Engineer: The target is a heavy-metal-associated domain-containing protein from Maribellus.

Target sequence: MKKVLFLLLAIGLFACGSAEKKTDAKSAAAAEVTEVSLSIGGMTCEHCVMSVEKGIGSLEGIEAVKVTLSDSTAVVKYNASVLKLDDIKEAVKKRGYEVKSTE

Starting minibinder: SERLRRIREKFERLAEAARNLGFTSEQFKRFARGARRDIDRAIEQENDEVARDALDIFIEFVREYAARGGLSASSRAELEAIIADAQ

Analyst: Every structure and binding outcome here is computed rather than measured, so treat each as a plausible estimate.

Engineer: Is there any binding benefit from Ala35Tyr?

Analyst: None, it's a large predicted liability. Ala35, on the binder's second helix, rests against target His47. With tyrosine there, no reliable bound arrangement emerges, which suggests there is room for a methyl group but not a ring.

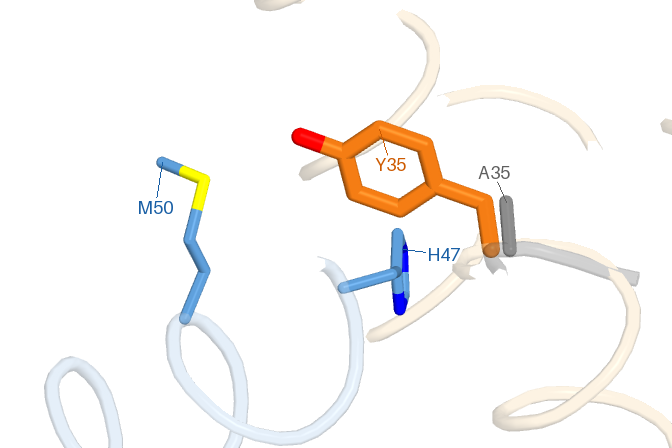
Ala35Tyr overlaid on the earlier pose near target His47 and Met50, with the old side chain gray, the new one orange and target residues blue. Here and below, any dashes link polar atoms that lie close in one sampled model; the text follows the consensus of the predictions, so the two can differ.

Engineer: With Ile57Asn, would you call the result a stronger or weaker binder?

Analyst: Weaker, by prediction. Ile57, on the binder's third helix, lies against target His47, Met50, Ser51 and Lys54. Asparagine leaves the docking uncertain, probably because a small polar amide covers that patch poorly.

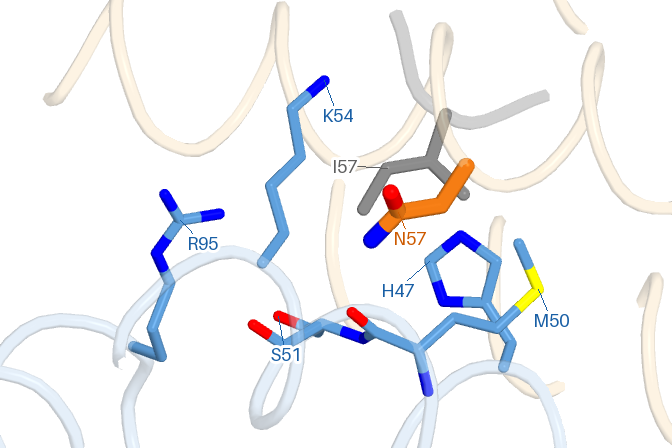
Ile57Asn beside target His47, Met50, Ser51 and Lys54.

Engineer: Where does Phe31Tyr land relative to the current lead?

Analyst: On par in predicted binding, so it isn't kept. The helix 2 ring still meets target His47 but trades Met50 for Glu46. Elsewhere, binder Arg41 reaches target Gly96 and binder Asp53 pairs with target Lys54, for no net gain.

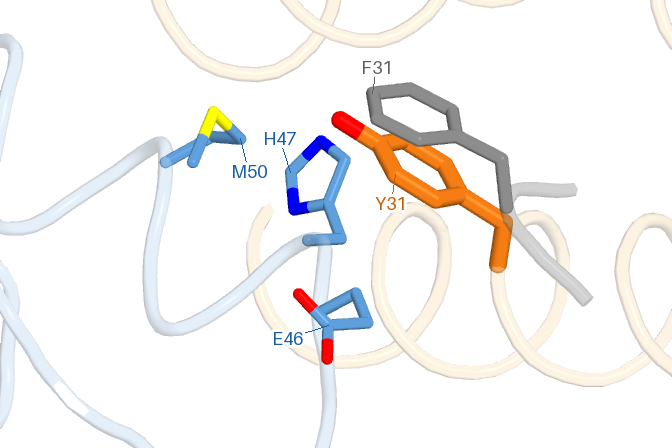
Phe31Tyr beside target Glu46, His47 and Met50.

Engineer: Does Ala35Ser/Asp38Ser/Arg41Lys/Asn47Trp hurt binding?

Analyst: Yes, it's predicted to, and the binder's placement becomes unclear. In the current lead, Asp38 hydrogen-bonds to target His47 and Tyr97, and the binder's loop residue Asn47 to the backbone of target Lys94. Losing those bonds could matter, but no single edit can be blamed.

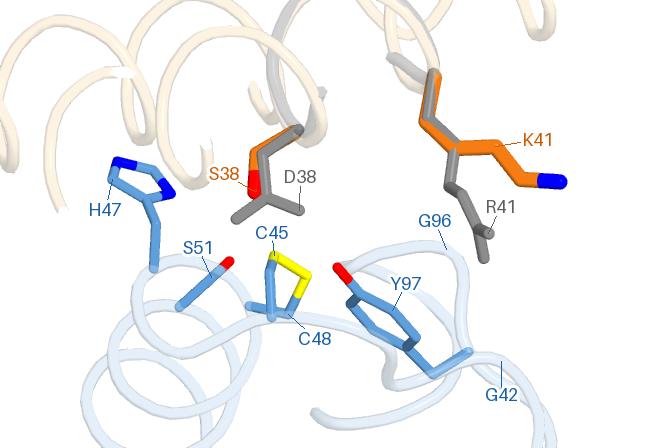
Asp38Ser/Arg41Lys overlaid on the earlier pose near target His47, Cys48, Gly96 and Tyr97.

Engineer: Would the Asp38Ile variant bind more weakly than the current lead, or more strongly?

Analyst: More weakly, the predictions suggest, with no dependable docking. Isoleucine's hydrocarbon side chain cannot replace this helix 2 aspartate's hydrogen bonds to target His47, Tyr97 and the Cys48 backbone. The site appears to need a polar partner.

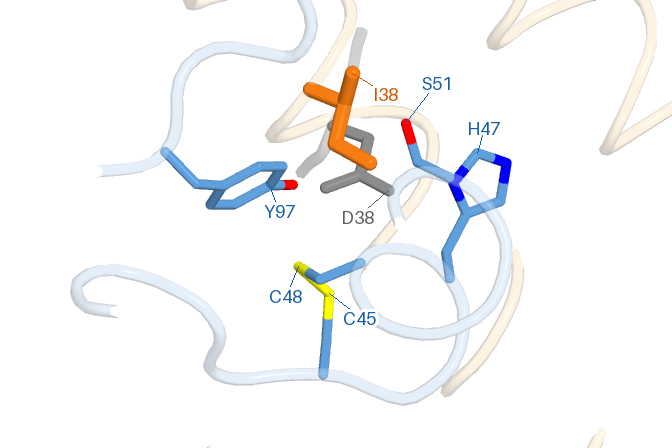
Asp38Ile beside target His47, Cys48 and Tyr97.

Engineer: Any binding benefit from Ala54Asn?

Analyst: Yes, a large predicted benefit, and this becomes the current lead. On helix 3, alanine offers only a backbone hydrogen bond to target His47. Asparagine keeps it, nestles against that histidine and hydrogen-bonds to target Ser51, while binder Asp53 gains a salt bridge to target Lys54. The amide seems to reach a polar partner that a methyl group cannot use.

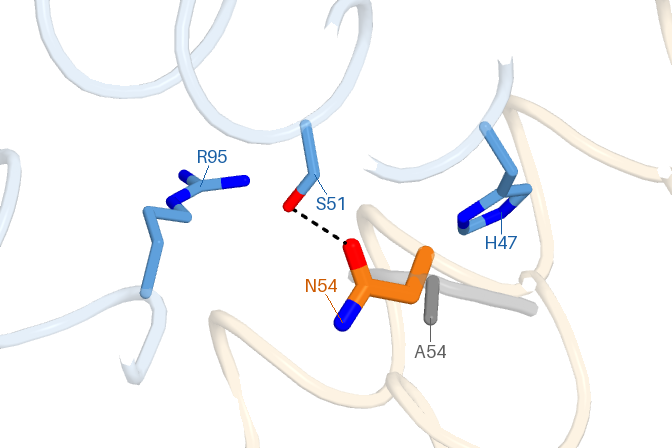
Ala54Asn beside target His47, Ser51 and Arg95.

Engineer: If Asn47Asp is added, is the binder stronger or weaker?

Analyst: Stronger, as modelled, so it carries forward. In the current lead, this loop asparagine only grazes target Lys94. Aspartate is similar in size but negatively charged, and its salt bridge with that lysine probably explains the gain.

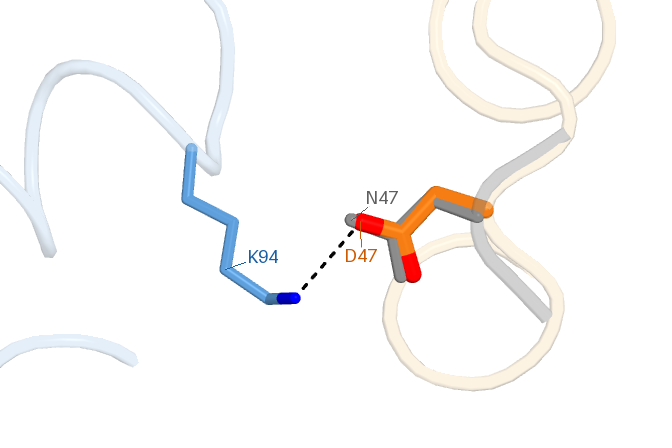
Asn47Asp beside target Lys94.

Engineer: Where does Gln27Lys fall against the current lead?

Analyst: Level with it in the predictions, and it is left out. Neither side chain makes lasting contact with the target from this helix 2 position.

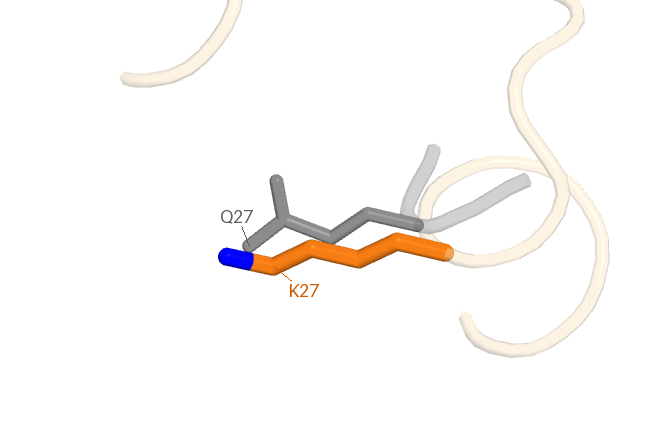
Gln27Lys, with no target residue close enough to draw.

Engineer: Does Phe31Leu harm binding?

Analyst: No, expected binding is essentially unchanged, and the current lead stays. Phenylalanine lies against target Glu46, His47 and Met50, whereas the smaller leucine just brushes Cys45 and His47. Binder Phe61 takes over the ring's former contacts, which may compensate.

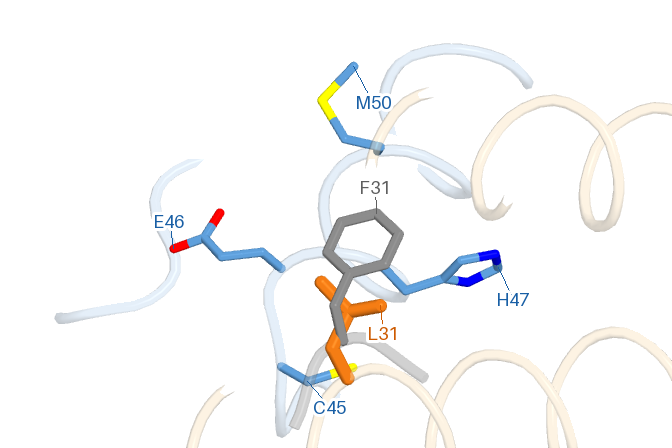
Phe31Leu beside target Cys45, Glu46, His47 and Met50.

Engineer: Would the Phe61Tyr variant bind more weakly or more strongly?

Analyst: Probably neither. Predicted binding is roughly equal, so phenylalanine stays. Neither ring steadily engages the target from this spot on helix 3. Binder Arg41 loses a hydrogen bond to target Tyr97 at no evident cost.

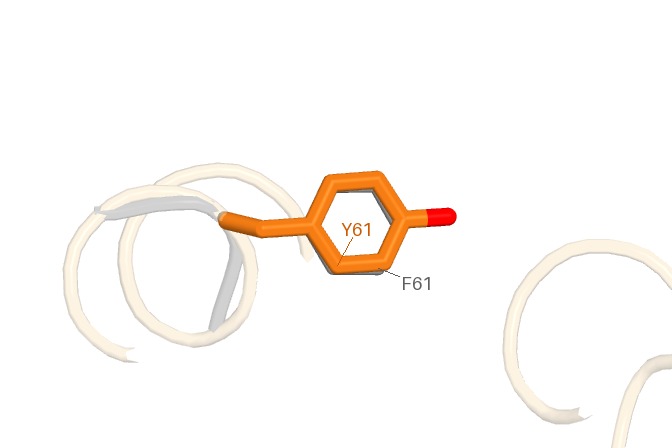
Phe61Tyr, with no target residue near enough to show.

Engineer: Is anything gained from Phe31Lys/Asp47Tyr/Glu49Lys/Ile57Tyr?

Analyst: Nothing. Computed binding is far worse, with no convincing complex. The binder gives up its salt bridge to target Lys94 and changes both hydrophobic residues covering target His47 and Met50. Glu49Lys also puts a positive charge near that lysine. Any of these could contribute.

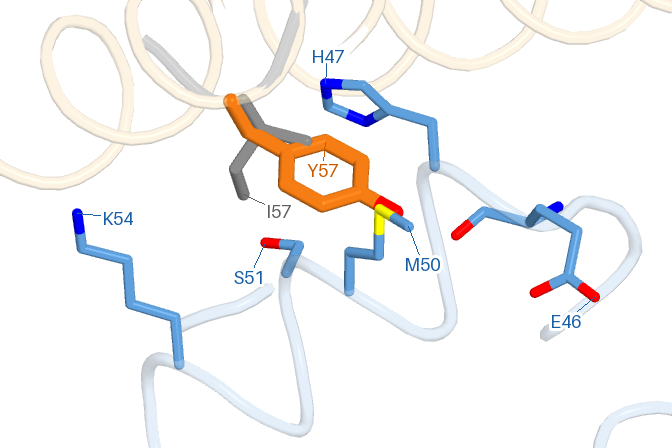
Ile57Tyr overlaid on the earlier pose near target His47, Met50, Ser51 and Lys54.

Engineer: Would you call Arg37Ala/Asp53Ala/Ile57Leu/Phe58Asn stronger or weaker?

Analyst: Much weaker in prediction, and its position on the target is unresolved. The alanines cannot supply binder Arg37's hydrogen bond to target Thr44, or binder Asp53's salt bridges to target Lys54 and Arg95. The other two edits alter hydrophobic side chains near target His47. Their separate effects are unknown.

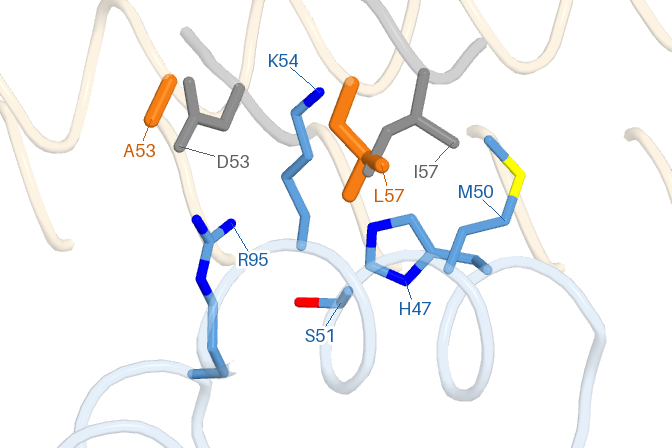
Ile57Leu/Asp53Ala beside target His47, Met50, Lys54 and Arg95.

Engineer: Where does Ala35Tyr/Val50Phe/Asn54Thr/Ile57His land?

Analyst: Far below the current lead in predicted binding, without a trustworthy pose. Ala35Tyr is already damaging alone in the starting design. The others may add to that by disturbing binder Val50's fit against target Lys94 and Arg95, binder Asn54's bond to target Ser51, and binder Ile57's hydrophobic contacts.

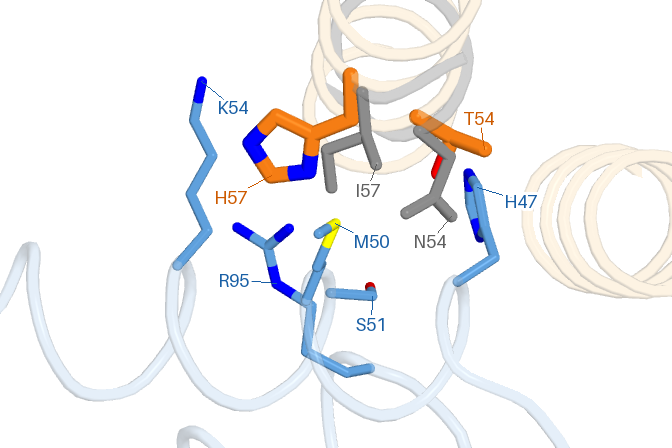
Ile57His/Asn54Thr overlaid on the earlier pose near target His47, Met50 and Ser51.

Engineer: Does Arg30Ala/Phe31Asp/Asp38Asn/Glu49Arg hurt binding?

Analyst: Yes, modelled binding suffers. Binder Asn38 preserves the hydrogen bonds to target His47 and Tyr97. Binder Asp31 bonds to the backbone of target Glu46 and His47, leaving target Met50 to binder Phe61. The binder's positions 30 and 49 have little contact before or after, but its Arg37 and Arg41 lose their bonds to target Thr44 and Tyr97, respectively. Those losses, or the cost of burying a charge at position 31, might outweigh the new bonds.

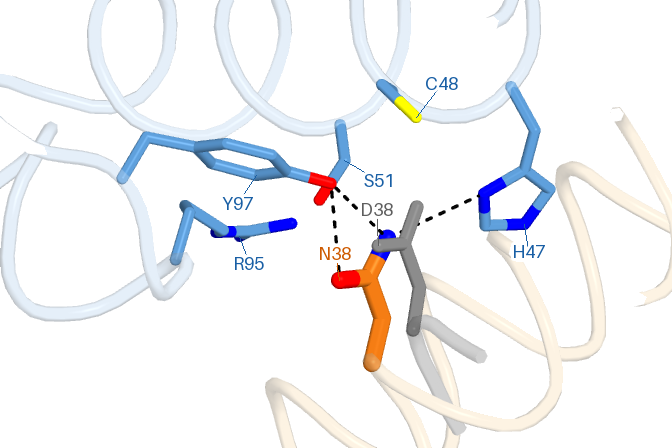
Asp38Asn beside target His47, Cys48 and Tyr97.

Engineer: Would Gln27Lys/Arg41Glu/Glu44Arg/Asp47Asn bind more weakly than the current lead, or more strongly?

Analyst: More strongly, by prediction, and it becomes the current lead. On the binder's helix 2, Lys27 skims target Glu46, Arg44 has no steady partner, and Asp38 now leans on target Tyr97. Binder Glu41 stays against target Gly96 but lacks arginine's hydrogen bonds to that backbone and to Tyr97. Restoring binder Asn47 gives up the salt bridge to target Lys94, which also loses touch with binder Val50.

These contacts don't explain the gain. Glutamate might suit the positive charge around target Lys94 and Arg95, but no variant isolates it.

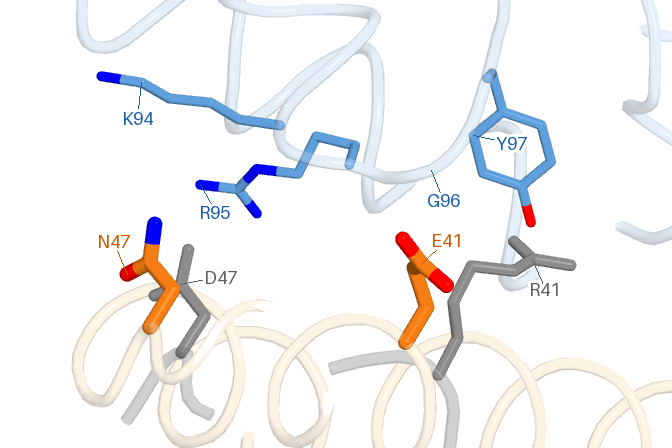
Arg41Glu/Asp47Asn beside target Lys94, Arg95, Gly96 and Tyr97.

Engineer: Any benefit from Val50Arg?

Analyst: None. Predicted binding falls sharply, and no clear docking remains. This helix 3 valine sits against target Arg95, so a long, positive side chain plausibly brings both crowding and repulsion.

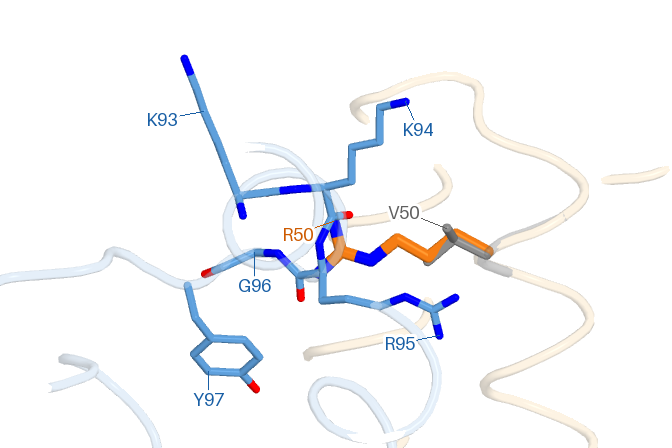
Val50Arg overlaid on the earlier pose near target Lys93, Lys94 and Arg95.

Engineer: With Gln45Ile, is the result stronger or weaker?

Analyst: Weaker, as computed. Gln45, on the binder's helix 2, hydrogen-bonds to the backbone of target Lys93 and lies along Lys94. Isoleucine hardly reaches Lys94 and has no amide to make that bond, which likely accounts for the drop.

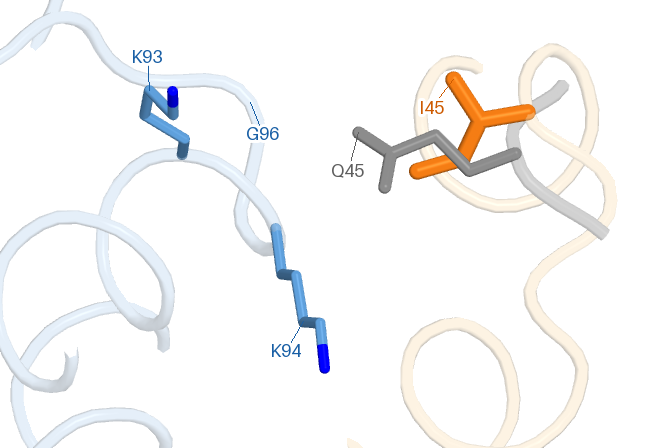
Gln45Ile beside target Lys93, Lys94 and Gly96.

Engineer: Which variant is best overall?

Analyst: The one carrying Gln27Lys/Arg41Glu/Glu44Arg/Ala54Asn relative to the start. It is predicted to bind far better than the starting design, with a confidently modelled interface.

Final sequence: SERLRRIREKFERLAEAARNLGFTSEKFKRFARGARRDIDEAIRQENDEVARDNLDIFIEFVREYAARGGLSASSRAELEAIIADAQ

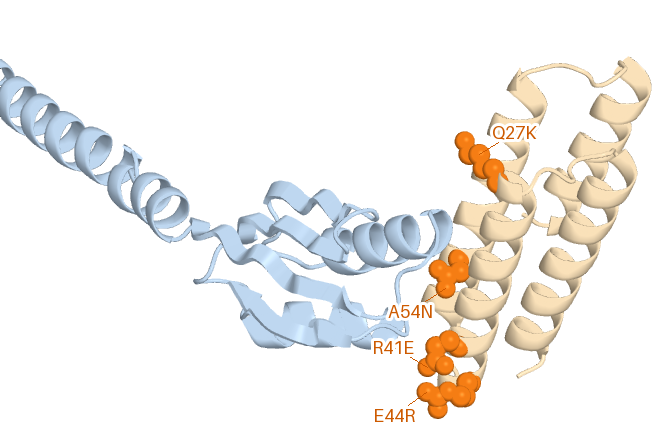
The final complex, with the target pale blue, the binder pale orange and side chains that differ from the start as orange spheres.

Engineer: So what does this target want from a binder?

Analyst: The predictions favor surrounding target His47 with a small residue at binder position 35, a hydrogen-bonding aspartate at 38, an asparagine at 54 that also reaches target Ser51, and an isoleucine at 57 that also covers target Met50. Binder position 31 is more forgiving, accepting phenylalanine, tyrosine or leucine.

Along the target's basic stretch from Lys93 to Arg95, they favor a glutamine at binder position 45, a compact hydrophobic residue at 50, and an aspartate at 53 bridging target Lys54 and Arg95. An acid at binder position 47 helps as a single edit, though the best variant does without it.

They argue against bulk at binder position 35, nonpolar replacements at 38 or 45, a small polar residue at 57, and a long positive side chain at 50.